The target is a 2-oxo-4-hydroxy-4-carboxy-5-ureidoimidazoline decarboxylase from Pseudomonadota: MIGTRSANWMNRLKELNCADEEHAITLVAPLIERAPEIAKRVAHRRPFHRPDDLLQVIRSELQGLGETERIDLFRAHPELAPENPLAMTSESQSEQGRLNLTSEESEYRTRLSDLNARYREKFGFPFITALVRHRDISSVLSEFEVRLANDRKSEIQQAIEQIAMVSSSRVQASFGSSDSRAPQDLPVNT

Our starting design is a minibinder of 64 residues: QSPLTADEFDDLLDEFAELLEELGDSPEINRLVLRAFFAAREGDSEEFRQAFAEFLEVYRRAKQ

Co-folded model of the target and the binder:
Amino acid sequence: MIGTRSANWMNRLKELNCADEEHAITLVAPLIERAPEIAKRVAHRRPFHRPDDLLQVIRSELQGLGETERIDLFRAHPELAPENPLAMTSESQSEQGRLNLTSEESEYRTRLSDLNARYREKFGFPFITALVRHRDISSVLSEFEVRLANDRKSEIQQAIEQIAMVSSSRVQASFGSSDSRAPQDLPVNT
Amino acid sequence: QSPLTADEFDDLLDEFAELLEELGDSPEINRLVLRAFFAAREGDSEEFRQAFAEFLEVYRRAKQ
């Protein structure tokens, strides 16, 4: 009975809230793709009372970025199916591997390469999507085509929202979820 | 009362979390959560018990 109780979000959040600054930054950094300065600012806004408070602080920091900072953040992200997988974070590599985006066998590589080039020419930054939302590569390509039609200002806001969605998924994975219908999707890990 | 073990702190924090999921956010509740976090970090069983007892009182009133 007592010995089988799983750790919950409150114990995991205690670790973050009570860590020294350096350790807290290491706990936050994986939650926000390619944004170490944002991770530092988020860690400085401890304590958090619930995982949703942590997520709201992350969203606040992302939404508070000026346009130049947003573009710099986007440009730090790898393209879908990048030429150099070592430039990807371990979280991004896991997500792209699930969709098989780096596979040599797929015709999607040619189409992705074309879309990446067109998107970069039009907007000046790589296409950013929350890969956790997509069941397959076809869904990713469909979103890519639709978003190519956006104006630049709208696309900058959309890219920030996609980054925030990735952070939401990572907060749930790292600090647990209170939603009883979703716990099976949060495997025991690090 | 006897000091809480580390496992007992963890178990009580789990119970705290379960009850919190039934309640809305408030400054009073948030303060009690933080008191419990820091009491558990310091191994301060008396402070933890006080924070948890006060939280249970808030919980009972919210459920009436």

Every structure and outcome here comes from prediction, and none has been measured.

Let's look at the site. The binder has three helices, and the first two lie against a helical stretch near the target's N terminus. Binder Leu13, Phe16, Ala17, Leu20 and Phe37 gather around target Met10, while binder Asp14 hydrogen bonds to target Asn8 and Asn11. Nearby, the binder also meets target Cys18 and a loop carrying Pro47, His49 and Arg50. We compare each design with the best so far, its parent sequence.

The first design has proline in place of Ala6, arginine in place of Glu18, tyrosine in place of Leu19 and glutamine in place of Phe37. It ranks far higher and becomes the parent sequence. On the second helix, Phe37 lay against target Met10, Leu13 and Lys14. Glutamine still touches Met10 and Lys14, and its amide adds hydrogen bonds to target Asn17 and the Met10 backbone. Binder Asp10 also gains a salt bridge to target Lys14. The other new residues make no lasting contact, so glutamine is a plausible contributor, though we cannot separate the four.

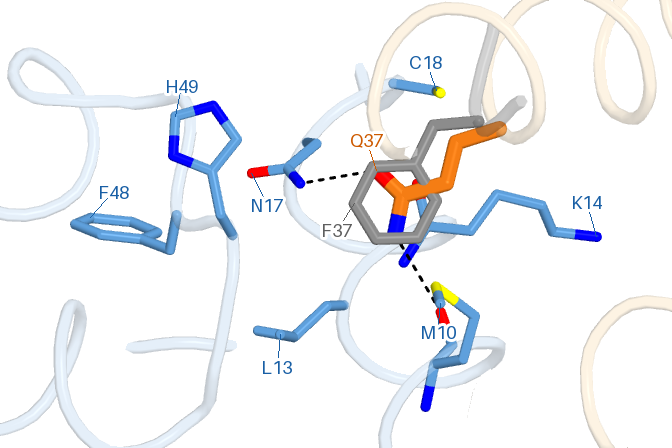
Glutamine in place of Phe37 near target Met10, Lys14 and Asn17, with the old side chain gray, the new one orange and the target's residues blue. Each close-up shows one of several predicted models, with close polar atoms joined by dashes; some don't hold up in repeat predictions, and the text doesn't count them.

Next comes leucine in place of Phe52, on the third helix. This ranks far lower. Phe52 has no steady contact with the target, yet the variant cannot be placed with confidence. The contacts do not explain the loss.

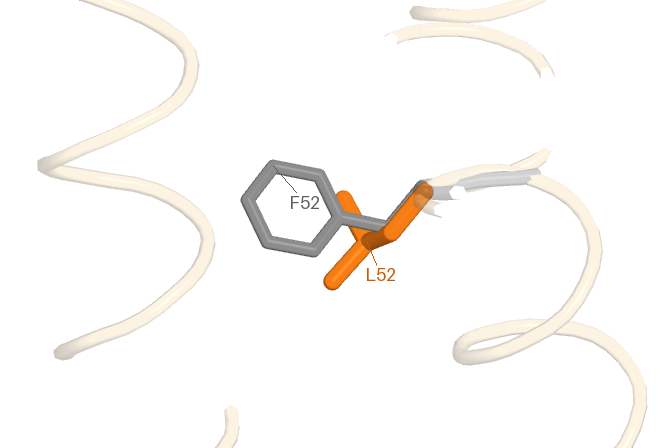
Leucine in place of Phe52, laid onto the parent's pose, with no target residue close enough to draw.

Now take tyrosine in place of Asp7, glutamine in place of Leu13, tyrosine in place of Leu34 and valine in place of Arg41. The design ranks far lower, without a reliable pose. In the parent, binder Leu13 rests against target Met10, Asn11 and Lys14, Leu34 against target Pro47, and Arg41 against target Cys18. A polar amide may cover methionine less well than leucine does, but several contacts are disturbed at once.

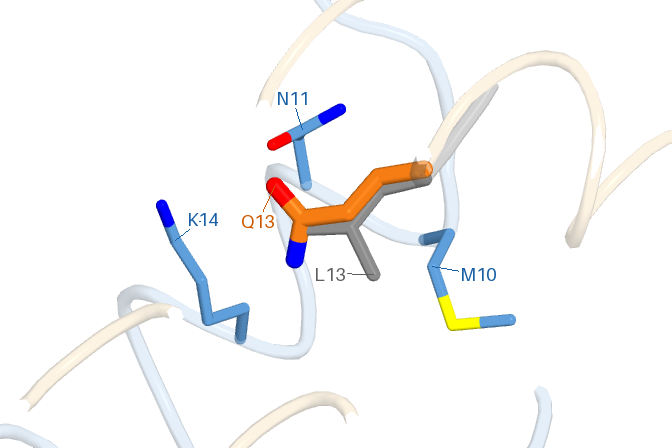
Glutamine in place of binder Leu13, laid onto the parent's pose beside target Met10, Asn11 and Lys14.

With aspartate in place of Asn30, alanine in place of Val33 and arginine in place of Phe38, the binder ranks far lower. These second-helix residues meet target His49, Met10 and Cys18, respectively, in the parent. Trimming one side chain and charging two others may spoil that face, though the variant's placement is too uncertain to tell.

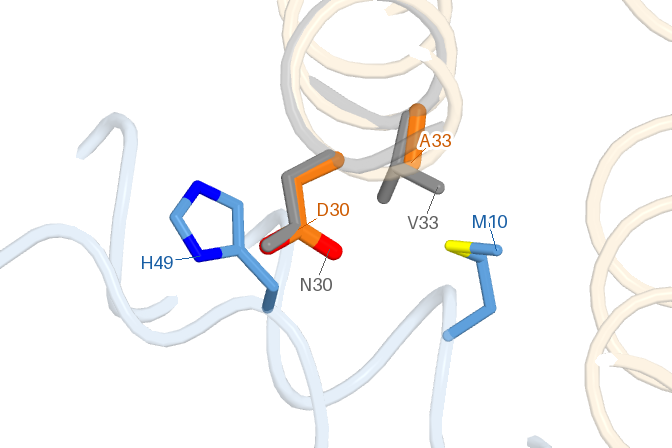
Aspartate in place of Asn30 and alanine in place of Val33, laid onto the parent's pose near target Met10 and His49.

What about valine in place of Phe38, alone? It ranks far higher, and we carry it forward. The ring leaned on target Cys18, which valine only grazes, and binder Val33 gains contact with target His49. Perhaps a smaller side chain lets the helix settle better against the target's loop.

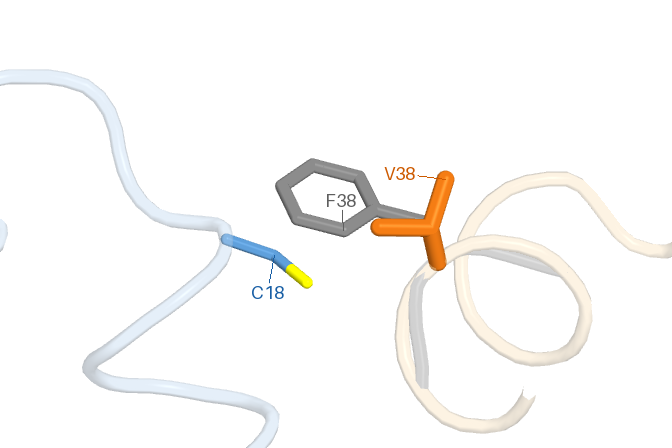
Valine in place of Phe38 beside target Cys18, with the old binder laid onto the new pose.

Near the binder's C terminus, tyrosine in place of Lys63 ranks far lower. Lysine only brushes target Thr190, tyrosine finds no regular partner, and binder Leu13 gains contact with target Lys14. Such small differences leave the drop unexplained.

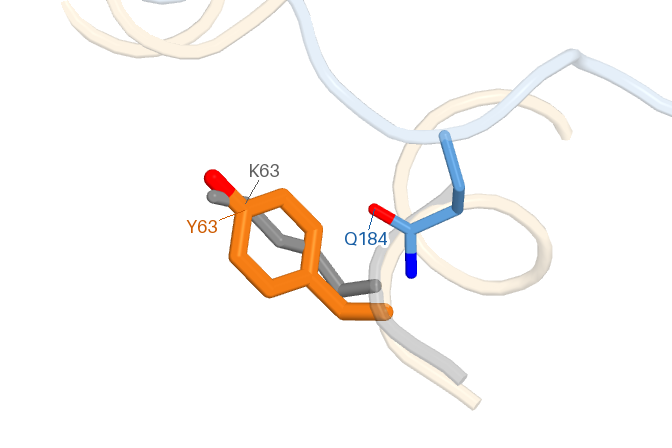
Tyrosine in place of Lys63 near target Gln184, with the old binder laid onto the new pose.

On the first helix we try tyrosine in place of Leu20, and the design ranks far lower. Leucine fits against target Trp9 and Arg50, with its backbone hydrogen bonded to that arginine. With tyrosine no dependable pose emerges, suggesting that this corner has too little room for the ring.

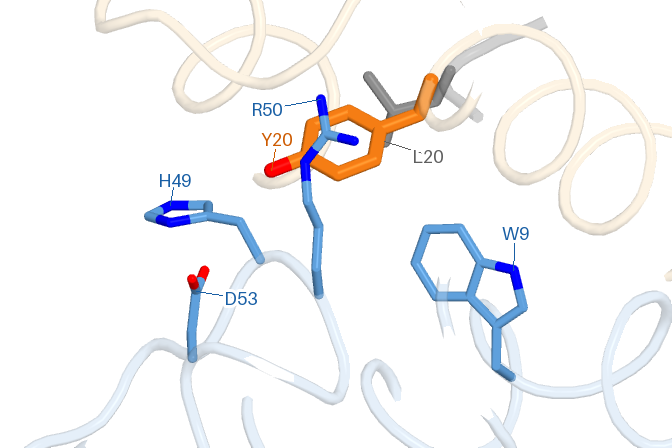
Tyrosine in place of Leu20, laid onto the parent's pose among target Trp9, His49, Arg50 and Asp53.

The next design combines arginine in place of Ser2, alanine in place of Leu12 and leucine in place of Phe52. It ranks higher, giving us a new parent sequence. The pose shifts, and two previously idle positions meet the target's C-terminal tail: Ala12 touches target Pro187, and Leu52 touches target Leu186 and Pro187. Position 2 still has no steady partner. Binder Asp14 adds backbone hydrogen bonds with target Asn8, while binder Ala17 and Leu20 lose their packing against target Met10 and Arg50, respectively.

Remember that Leu52 alone ranked far lower in an earlier parent. Its effect seems to depend on the surrounding sequence, and shrinking positions 12 and 52 together may make room for the tail's nonpolar residues.

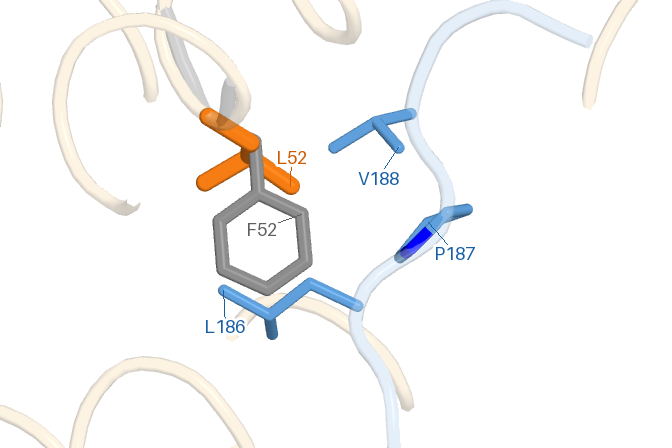
Leucine in place of Phe52 near target Leu186, Pro187 and Val188, with the old binder laid onto the new pose.

Tryptophan in place of Glu15, on the first helix, ranks far lower. Glutamate forms a salt bridge with target Arg181 and a hydrogen bond to the backbone of target Gln184. Tryptophan keeps the hydrogen bond and spreads over target Asp185, Leu186 and Pro187, but gives up the bridge. Other tail contacts rearrange, and binder Asp11 loses its bridge to target Arg5. The added packing apparently cannot make up for the lost charge pairs.

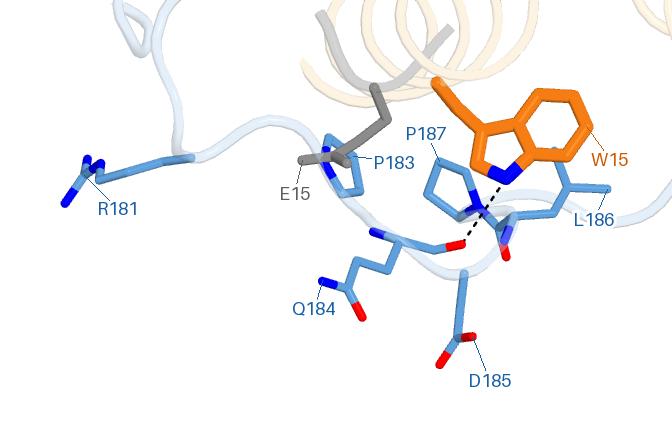
Tryptophan in place of Glu15, beside target Arg181 and Pro183 through Pro187.

Consider alanine in place of Leu20, glutamate in place of Asp25 and methionine in place of Leu52. This ranks about level, and the parent sequence stays. Alanine retains leucine's contact with target Trp9 and its backbone bond to target Arg50, and methionine covers the same tail residues as before. Glutamate loses the binder loop's salt bridge to Arg50 and remains near the like charge of target Asp53. Contacts elsewhere come and go, so gains may be masking losses.

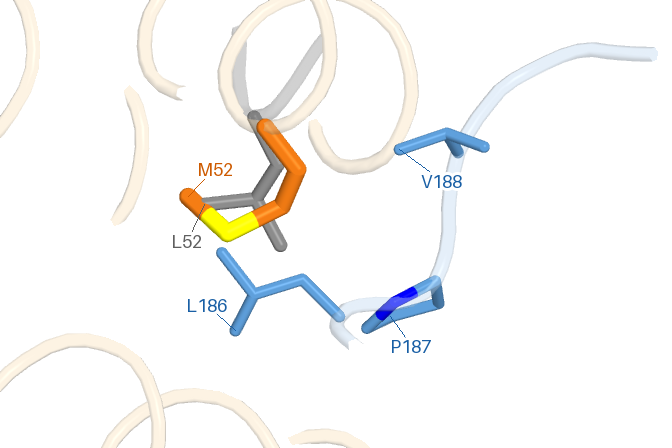
Methionine in place of Leu52, near target Leu186, Pro187 and Val188.

We move to phenylalanine in place of Gly24, valine in place of Gln37 and arginine in place of Leu56. Together they rank far lower and leave the pose unresolved. Glycine's backbone bonds to target Arg50 from a loop that may need its flexibility. Valine cannot make glutamine's side-chain hydrogen bonds, and arginine puts a charge where leucine meets target Leu186. Any of these could be responsible.

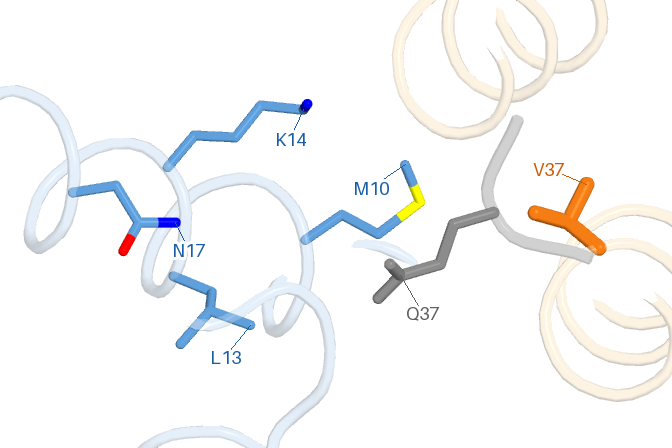
Valine in place of Gln37, near target Met10, Leu13, Lys14 and Asn17.

Another design carries leucine in place of Asp7, aspartate in place of Glu15, asparagine in place of Gln37 and arginine in place of Ala53. It ranks far lower, with no trustworthy placement. Aspartate and asparagine preserve the chemistry but are a carbon shorter, so they may fall short of target Arg181 and Asn17. Arginine also adds bulk where alanine meets target Val188, whereas Asp7 only skims target Arg5.

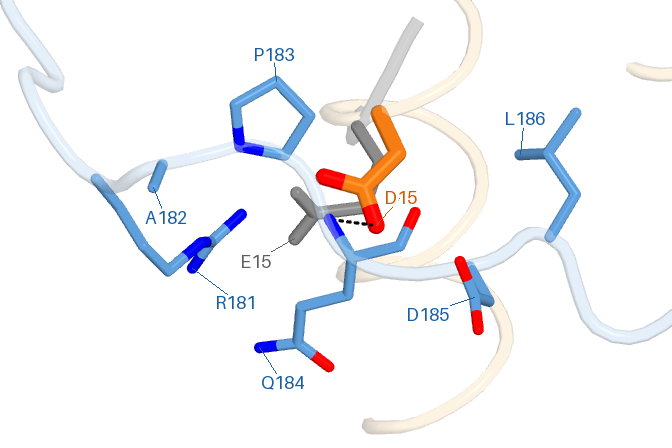
Aspartate in place of Glu15, alongside target Arg181 through Leu186.

Put leucine in place of Asp11, alanine in place of Asp25 and tyrosine in place of Leu34, and the result ranks far lower. The aspartates that pair with target Arg5 and Arg50 are gone, and a larger ring must fit at target Pro47. No clear pose survives. Both designs containing Tyr34 have fallen, but neither isolates it.

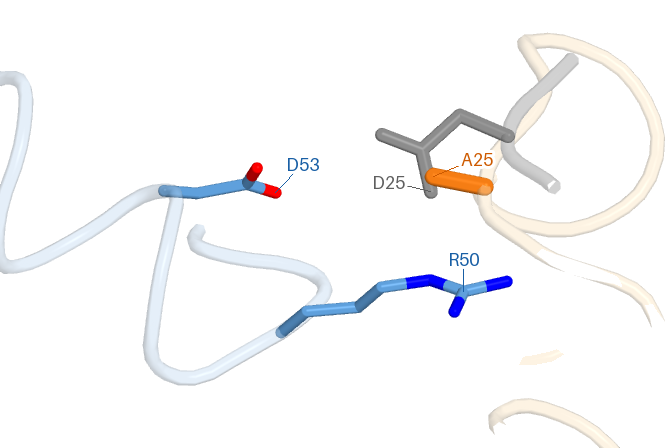
Alanine in place of Asp25, laid onto the parent's pose near target Arg50 and Asp53.

Now we have glutamate in place of Arg18, proline in place of Arg31, isoleucine in place of Gln37 and phenylalanine in place of Leu52. This ranks far lower, and its position on the target is uncertain. Binder Arg18 lies along the tail and pairs with target Asp179, which glutamate would tend to repel. Proline could distort the second helix, isoleucine removes the amide, and phenylalanine may crowd target Leu186 and Pro187.

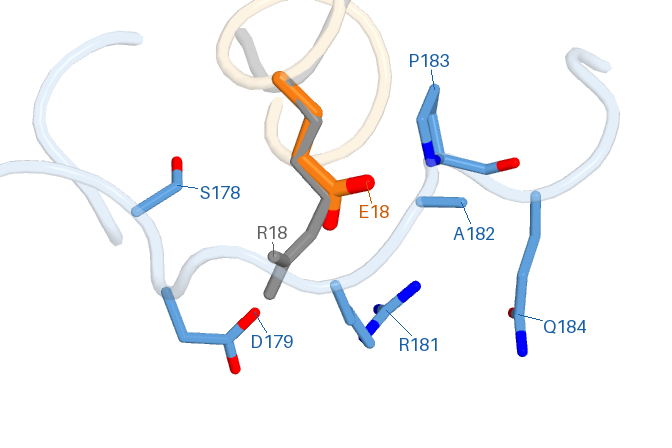
Glutamate in place of Arg18, laid onto the parent's pose near target Ser178, Asp179, Arg181 and Pro183.

Serine in place of Asp10, lysine in place of Leu13, lysine in place of Glu15 and aspartate in place of Glu22 give a design that ranks far lower. The first helix loses its acidic partners for target Lys14 and Arg181 and gains positive charges near both. Repulsion is a reasonable guess, although there is no firm pose to inspect.

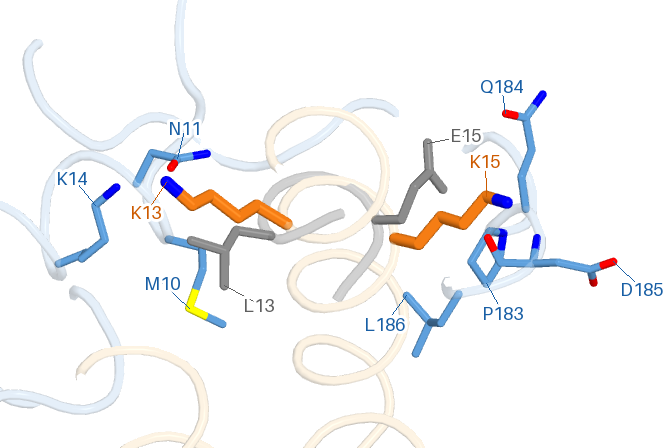
Lysine in place of both Leu13 and Glu15 of the binder, laid onto the parent's pose near target Met10, Lys14 and Gln184.

And leucine in place of Gln37, by itself? It ranks far lower, with no convincing fit to the target. Leucine is similar in size but cannot supply the hydrogen bonds to target Asn17 and the Met10 backbone. Because nothing else changes, this is good reason to infer that the amide matters.

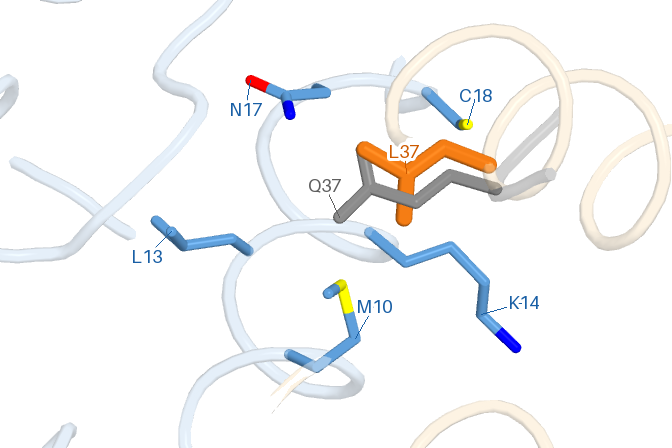
Leucine in place of Gln37, near target Met10, Lys14, Asn17 and Cys18.

With glutamine in place of Leu20, lysine in place of Glu21 and isoleucine in place of Leu56, the design ranks far lower and its pose is in doubt. Glutamine makes the contact with target Trp9 more polar, and lysine's side chain cannot accept hydrogen bonds from target Trp9 and Ser178 as glutamate can. Isoleucine changes the shape presented to target Leu186. Their effects cannot be untangled.

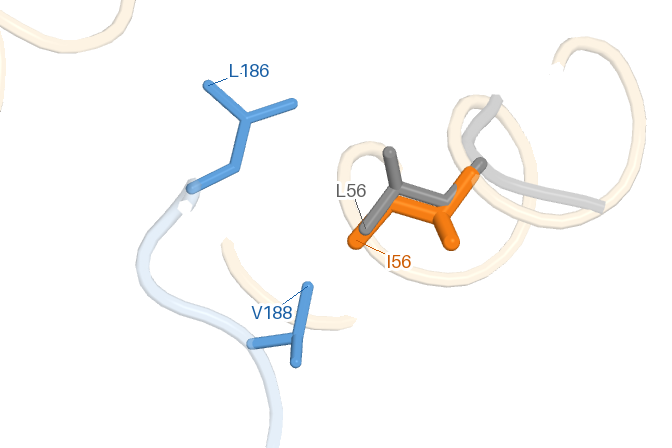
Isoleucine in place of Leu56, laid onto the parent's pose near target Leu186 and Val188.

The best design overall is therefore the one that added Arg2, Ala12 and Leu52 to the earlier Pro6, Arg18, Tyr19, Gln37 and Val38. It ranks far higher than the start, and its interface is predicted with confidence.

Here is its sequence: QRPLTPDEFDDALDEFARYLEELGDSPEINRLVLRAQVAAREGDSEEFRQALAEFLEVYRRAKQ

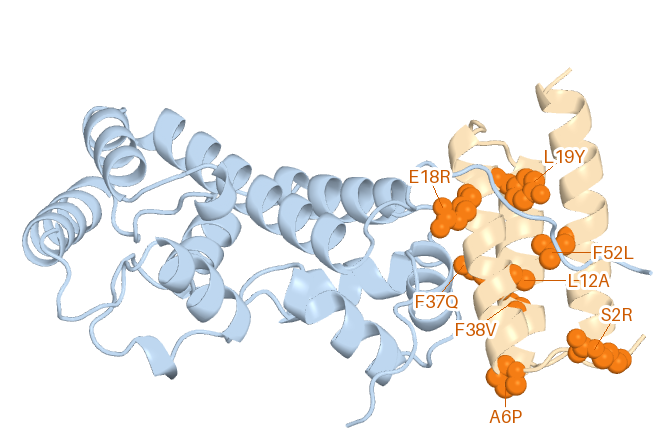
The final complex, with the target pale blue, the binder pale orange and the side chains that differ from the start as orange spheres.

So what does this target want? The predictions favor nonpolar cover for target Met10 and Trp9, supplied by binder Leu13, Phe16, Ala17, Leu20 and Val33. Beside that patch they favor glutamine at binder position 37, with its hydrogen bonds, and valine over phenylalanine at 38. The target's tail rests on binder Ala12, Tyr19, Leu52, Ala53, Phe55 and Leu56, although leucine at 52 is favored only in combination.

Around these surfaces, the predictions favor matched charges: binder Asp10, Asp11, Glu15 and Asp25 opposite target Lys14, Arg5, Arg181 and Arg50, and binder Arg18 opposite target Asp179. Most of these pairs were changed only alongside other replacements, so their individual worth is uncertain. At the interface, the predictions argue most clearly against a bulky ring at binder position 20, a nonpolar side chain at 37, and trading the salt bridge at 15 for more packing.